Side-chain swaps in a nanobody against a Thermomonas SRPBCC family protein

The target is an SRPBCC family protein from Thermomonas: MANRNWVLAGMLVALPAIAEDVAFEGHTLEVDASREARPIMGMRGTRYSIPGSASQIVGRVQYCAAQQPAAITIESVDAEAGRLVAGSRAAYRQKGRRSVRARMTVETGEGNFLVVFTDLATASADTGGFAPLIQQDGAGWESALEAVIGIEQPLLDCMFR

The starting nanobody, numbered sequentially rather than by an antibody scheme, is: QVQLQESGGGLVQAGDSLRLSCAASGRTDSIRTTGWFRQAPGKEREFVAGILWPNGNTHYADFVKGRFTISRDNVKNTVYLQMNSLKPEDTAVYYCAAGNYFGFTTRPEKYDYWGQGTQVTVSS

A model of the two together, with the target as the first chain:
Amino acid sequence: MANRNWVLAGMLVALPAIAEDVAFEGHTLEVDASREARPIMGMRGTRYSIPGSASQIVGRVQYCAAQQPAAITIESVDAEAGRLVAGSRAAYRQKGRRSVRARMTVETGEGNFLVVFTDLATASADTGGFAPLIQQDGAGWESALEAVIGIEQPLLDCMFR
Amino acid sequence: QVQLQESGGGLVQAGDSLRLSCAASGRTDSIRTTGWFRQAPGKEREFVAGILWPNGNTHYADFVKGRFTISRDNVKNTVYLQMNSLKPEDTAVYYCAAGNYFGFTTRPEKYDYWGQGTQVTVSS
Repeated sequence: MANRNWVLAGMLVALPAIAEDVAFEGHTLEVDASREARPIMGMRGTRYSIPGSASQIVGRVQYCAAQQPAAITIESVDAEAGRLVAGSRAAYRQKGRRSVRARMTVETGEGNFLVVFTDLATASADTGGFAPLIQQDGAGWESALEAVIGIEQPLLDCMFR
Repeated sequence: QVQLQESGGGLVQAGDSLRLSCAASGRTDSIRTTGWFRQAPGKEREFVAGILWPNGNTHYADFVKGRFTISRDNVKNTVYLQMNSLKPEDTAVYYCAAGNYFGFTTRPEKYDYWGQGTQVTVSS
């Protein structure tokens, strides 16, 4: 019995990410609990109710975000899909000056919107190198996320004016 | 410059309902959010529910599981907490808190004004 070479189809089997939801300051953190470092993959806020169609609400989000030019840089607006994507950043203090950055995505629907932060990273003002947020004692993730929530406050104030 | 007064607490049996009120007075035009907190003996103060004043959006702690409802009467500047299906573990002093913070936070230090609290005791 002679075995011939066989070629297996080269498929990369992606295992599902193990996400753990963690409550923080009226927000929900998505934490990758499958990794020892427990990186914080995202933070989503409350789904807010507001009058308007998805396209009208994303237009208002665009207007309100543009009022925060130091903290928010709009990257894309898709009024048909009801989606805005922006870079966001804030300075804060934790044993010295630090910066946090995140991708801000706003998803709008009929009469509602949701703000989601992803690609969360923090840096010391002294070193400047950004590193991901990790949910570990002493890593300072709480102060960084409070700074990100601070970006949200003027946006929400404008939205509900 | 804002004063908060809770009322409606008392002694009830498990399964009963209570309605707490939080009347706001003073310069209430600065209020953006009101939250209910509770503190059981030997435990830290914990968030129960919150309501935004401009639009009535609400947020609840996970342990509420649909048993409590927060609401607001903007004519009376009064926030209510309707508590149904009460359990002995709901026994605590309930505090009303208010602030100009937009959104919902579970950190007590973010709230500028506090009531004196009202006792809720649920016997089995």

All structures and binding effects described here are computer predictions, not measurements.

What does L52F do? In the starting nanobody, L52 of CDR2 rests against the target's Y48. The swap is predicted to strengthen binding, and this variant becomes the parent sequence. F52 keeps Y48 and also reaches the target's F160, which the binder's F102 lets go. The larger ring probably helps by spanning these aromatic side chains.

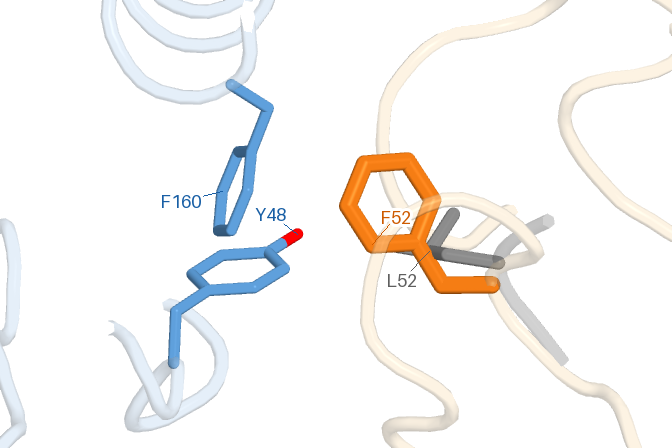
L52F beside target Y48 and F160, with the old side chain in gray, the new one in orange and target residues in blue. In every panel, a dashed line is a polar contact in that particular model; some don't hold up in repeat predictions, and the text doesn't count them.

How does N57K/R107N compare? N57, in CDR2, lies against target Y48 and hydrogen-bonds to the backbone of S49, while R107, in CDR3, forms salt bridges with target E25 and E146. The pair is expected to hurt and is not kept. K57 bonds to the target's R47 backbone instead, N107 hydrogen-bonds to E25 without any salt bridge, and neighboring contacts rearrange. Losing the charge pairing is a plausible cost, but either swap could be responsible.

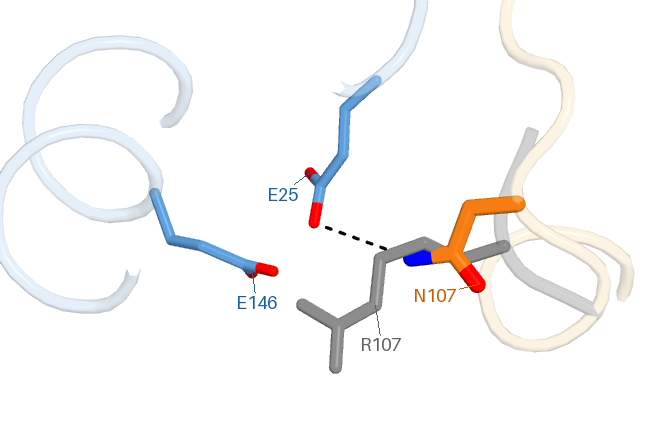
The R107N swap with target E25 and E146.

What happens with Y101R? The binder's Y101, in CDR3, leans on Q153 in a target helix. Arginine here is predicted to weaken binding sharply, so the parent sequence stands. The variant has no reliable modelled placement, leaving no new contacts to read. A flexible, charged chain may be a poor substitute for tyrosine's broad, flat ring.

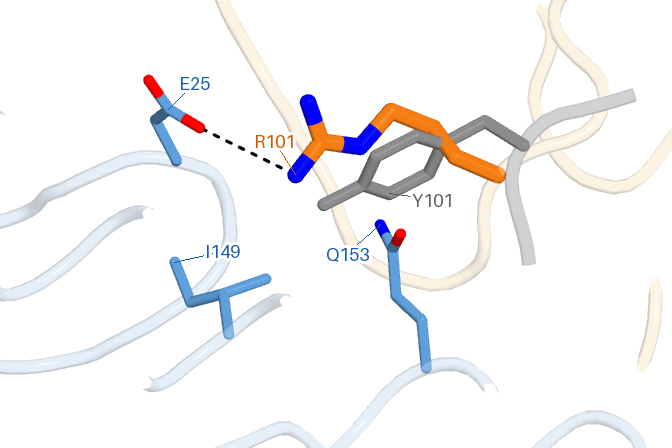
Y101R with target E25, I149 and Q153.

What about F102I/G103S, further along CDR3? F102 hydrogen-bonds through its backbone to target Q153 and packs against L156 and D157, while G103 only grazes target Y48 and L156. A large loss of binding is predicted, and both swaps are dropped. The complex is too uncertain to interpret. Glycine fits tight spaces and allows unusual backbone angles, so even serine might disturb the loop, though the branched isoleucine could also contribute.

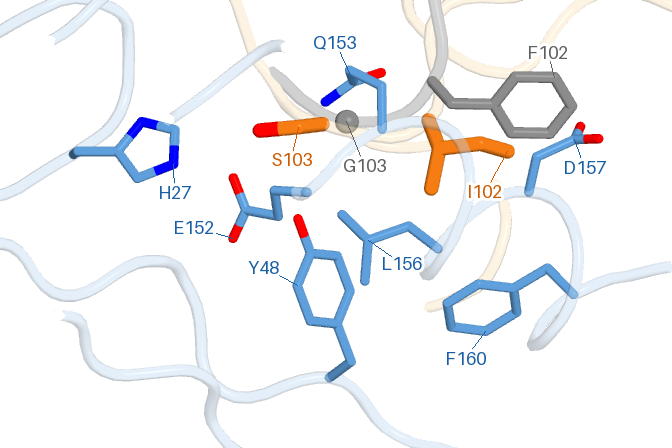
F102I/G103S with nearby target residues, including Y48, Q153, L156 and D157.

How does F102H/G103I fare? It replaces the same binder residues, the phenylalanine on the target's Q153, L156 and D157 and the glycine skimming Y48 and L156. This combination is expected to hurt badly and is set aside. Again no dependable binding arrangement emerges. Both paired variants put a side chain at 103, which makes the loss of glycine a shared suspect without proving it the cause.

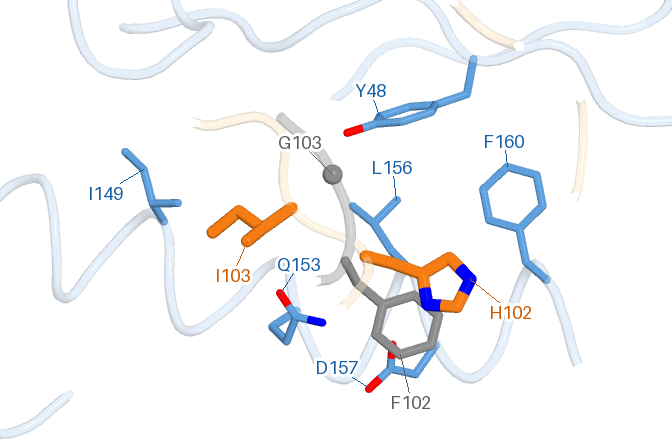
F102H/G103I with nearby target residues, including Y48, Q153, L156 and F160.

What comes of N57L/F104Y? The binder's N57 touches target Y48 and bonds to the S49 backbone, and its F104, in CDR3, sits on target T46. Together the swaps are predicted to diminish binding greatly, and neither is retained. The modelled position of the nanobody is unreliable. Leucine has no side-chain group for hydrogen bonding, and tyrosine adds a hydroxyl that needs room and a partner, but their effects cannot be separated.

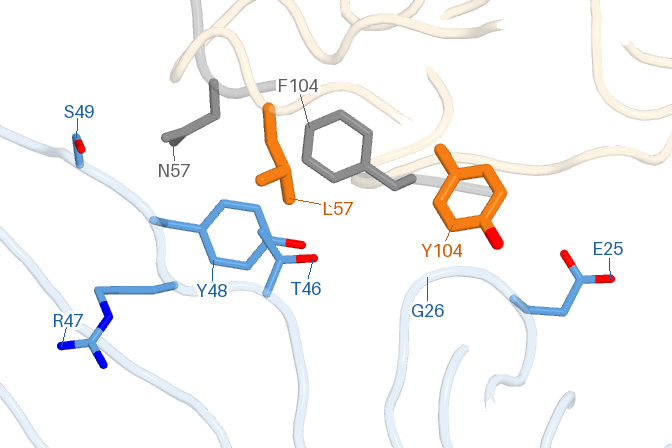
N57L/F104Y with nearby target residues, including T46, Y48 and S49.

What is the effect of Y101K? Lysine replaces the binder tyrosine that rests on target Q153. Binding is predicted to weaken severely, and Y101 stays. With no trustworthy complex, the reason is an inference: lysine, like arginine, offers length and positive charge but no aromatic face to lay against the helix.

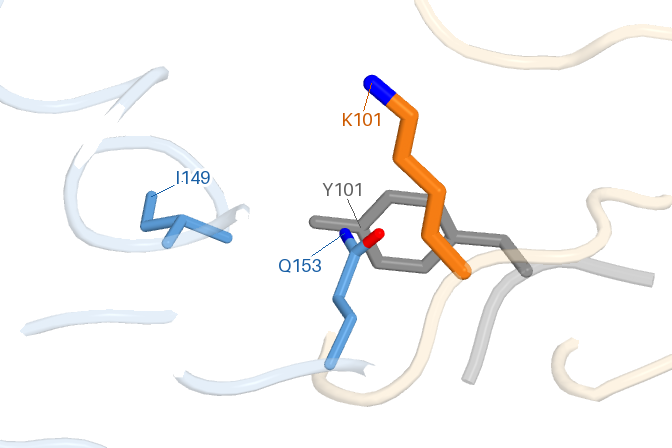
Y101K with target I149 and Q153.

Where does N57W lead? This variant changes only the binder asparagine that lies by target Y48 and bonds to the S49 backbone. Tryptophan is expected to hurt a great deal and is not adopted. It yields no convincing placement on the target. Since the variants with lysine and leucine also fell behind, the position may favor a compact amide suited to the target's backbone, although only this variant tests it alone.

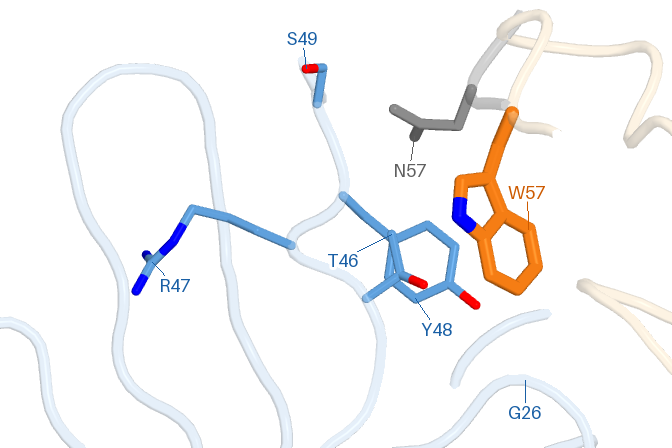
N57W with nearby target residues, including T46, R47, Y48 and S49.

And Y101T? Here a small, uncharged residue takes over from the binder's ring on target Q153. The swap is predicted to diminish binding steeply, leaving the parent sequence unchanged. The way it would bind is again unresolved. Because threonine is neutral, added charge cannot explain all the losses at 101, and the missing ring looks like the common factor.

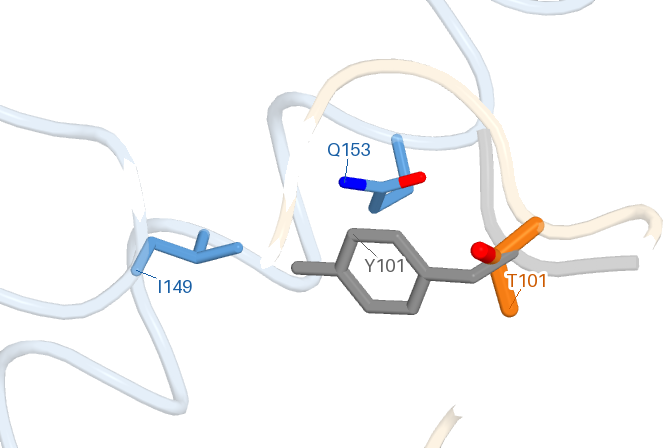
Y101T with target I149 and Q153.

What does T106V change? The binder's T106, in CDR3, makes only glancing contact with target E25 and G26. Valine is expected to hurt, though less than the swaps at 101, and is not carried forward. No credible complex is available, and the faint original contacts do not explain the result. The two side chains are similar in shape, so threonine's hydroxyl may matter, perhaps to the loop's own structure.

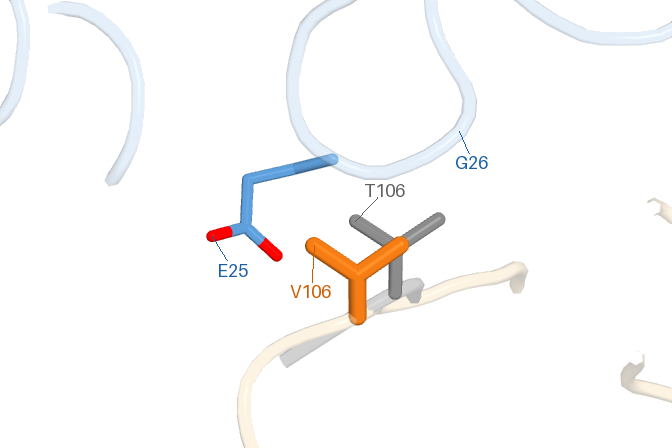
T106V with target E25 and G26.

How about T105N, next door? The binder's T105 hydrogen-bonds to target E25 in the starting design but only brushes it in the parent sequence. This swap is predicted to boost binding substantially, and it joins L52F in the new parent sequence. N105 both hydrogen-bonds to E25 and packs against it. Asparagine reaches farther than threonine, which probably puts its amide donor in better range of the carboxylate.

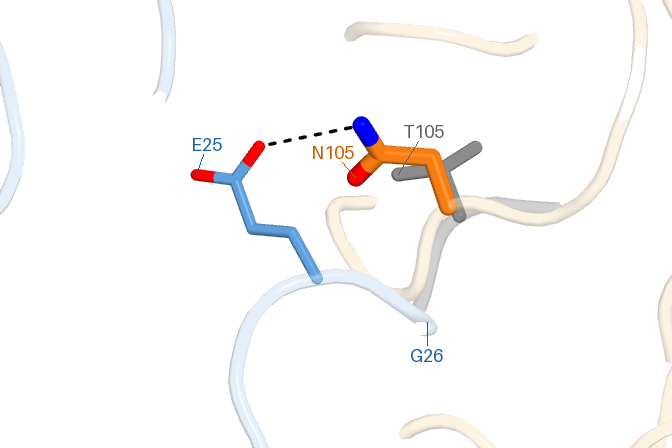
T105N with target E25 and G26.

What does G103L do alone? The binder's glycine sits at the edge of contact with target Y48 and L156. Leucine is predicted to weaken binding drastically, so the glycine remains. The variant cannot be placed on the target with any assurance. With no accompanying swap, it points directly to position 103, where the loop probably needs glycine's small size or backbone freedom.

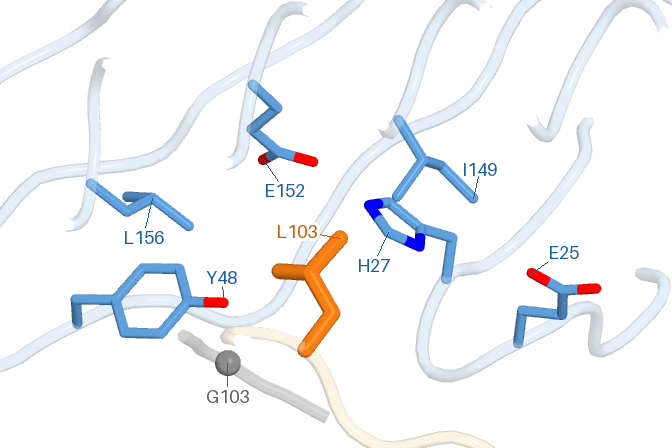
G103L with nearby target residues, including Y48, I149, E152 and L156.

What if the swaps are N55S/G103L? N55, in CDR2, hydrogen-bonds to the target's S49 backbone and touches F160, while G103 lies just off target Y48 and L156. The pair is expected to hurt heavily and is discarded. S55 merely rests on S49, and L103 presses against target I149, E152, Q153 and L156. Meanwhile the binder's F102 loses its backbone bond to Q153, and its N57 leaves Y48. Leucine seems to gain contact at the expense of the loop's fit. Since G103L alone is already so costly, little can be concluded about N55S.

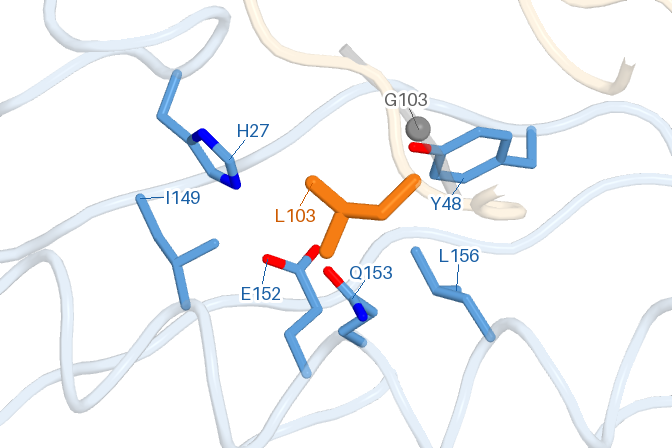
G103L in the N55S/G103L variant, with nearby target residues including I149, E152, Q153 and L156.

What follows from F102N/R107K? The binder's F102 packs on target L156 and D157 and bonds through its backbone to Q153, and its R107 pairs with target E25 and E146. A large boost in binding is predicted, and both swaps enter the parent sequence. N102 and K107 preserve those same interactions. Elsewhere, the binder's R32 in CDR1 gains a hydrogen bond to the target's F160 backbone, while its N57 slips off Y48. A smaller residue at 102 may let the nanobody settle differently, but neither swap can be credited alone. The result does show that 102 need not be aromatic.

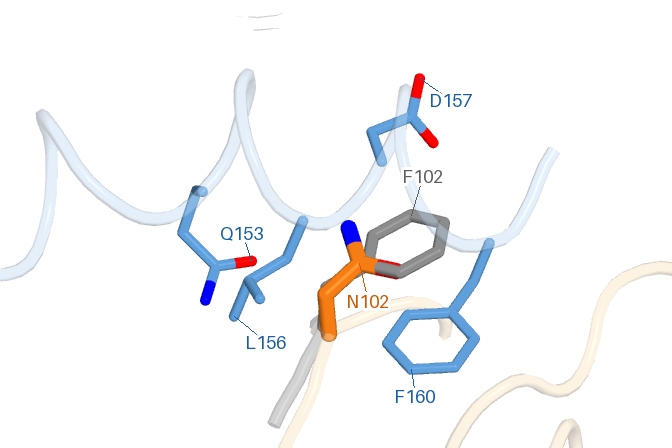
The F102N swap with target Q153, L156, D157 and F160.

How does N105D play out? The binder's N105 lies against target E25 and hydrogen-bonds to it. Aspartate is predicted to diminish binding strongly, and asparagine is kept. D105 loses the bond and brings its negative charge close to that of E25, so repulsion is the likely cause. The binder's N102 and F104 gain hydrogen bonds, but these apparently do not compensate, and its H59 and Y101 lose contact with target G26 and Q153, respectively.

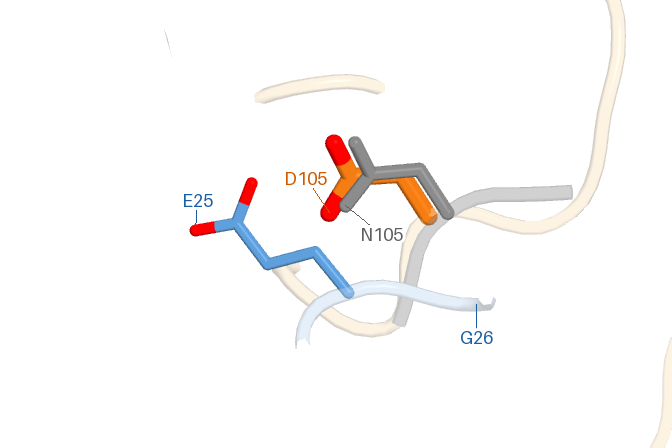
N105D with target E25 and G26.

What is the result of Y101E? The binder's Y101 still rests on target Q153 in this parent sequence. Glutamate is expected to hurt considerably and is not taken up. E101 finds no stable target contact and the nanobody shifts, its H59 leaving target G26 and its N102 no longer packing on D157. Positive, neutral and negative replacements all lose, which suggests that the tyrosine ring helps seat CDR3.

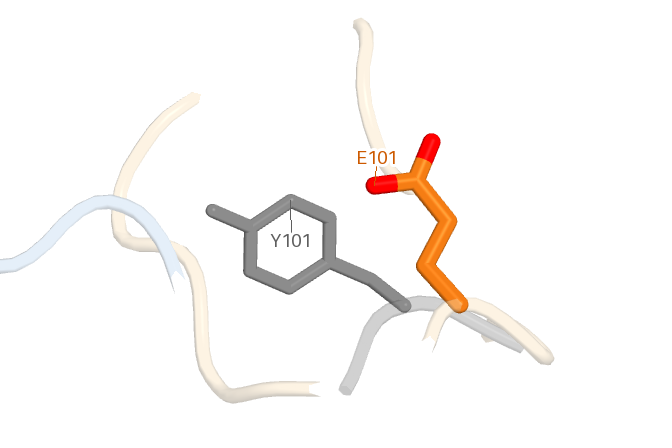
Y101E with the old binder overlaid on the new pose, where no target residue is near enough to be drawn.

The best design overall is L52F/F102N/T105N/R107K, which has a confidently modelled interface and is predicted to bind far more strongly than the starting nanobody. Its sequence is: QVQLQESGGGLVQAGDSLRLSCAASGRTDSIRTTGWFRQAPGKEREFVAGIFWPNGNTHYADFVKGRFTISRDNVKNTVYLQMNSLKPEDTAVYYCAAGNYNGFNTKPEKYDYWGQGTQVTVSS

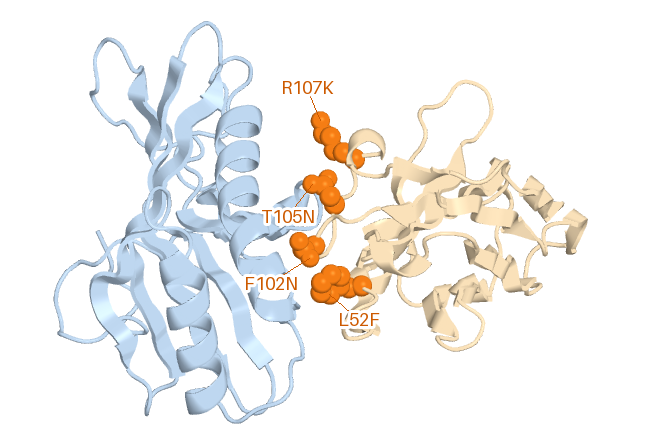
The whole final complex, with the target in pale blue, the binder in pale orange and the side chains that differ from the start as orange spheres.

What, then, does this target want from a binder? Around the target's Y48 and F160, the predictions favor an aromatic ring at binder position 52 that reaches both, with binder R32, P54 and N55 also touching F160. The binder's asparagines at 55 and 57 bond to the target's S49 backbone, and the evidence for keeping N57 is the clearer of the two. Along the target helix bearing Q153, L156 and D157, the predictions favor tyrosine at binder position 101 and glycine at 103, with asparagine accepted at 102, where the backbone makes the hydrogen bond. The binder's F104 and H59 cover target T46 and G26, though neither is tested alone.

At the target's acidic E25 and E146, the predictions favor a neutral hydrogen-bond donor, asparagine, at binder position 105 and appear to prefer a positive charge at 107, with threonine retained at 106. They argue against a negative charge at 105, a bulky replacement at 57, charged or small residues at 101, and a side chain at 103, even one that adds contacts with the target.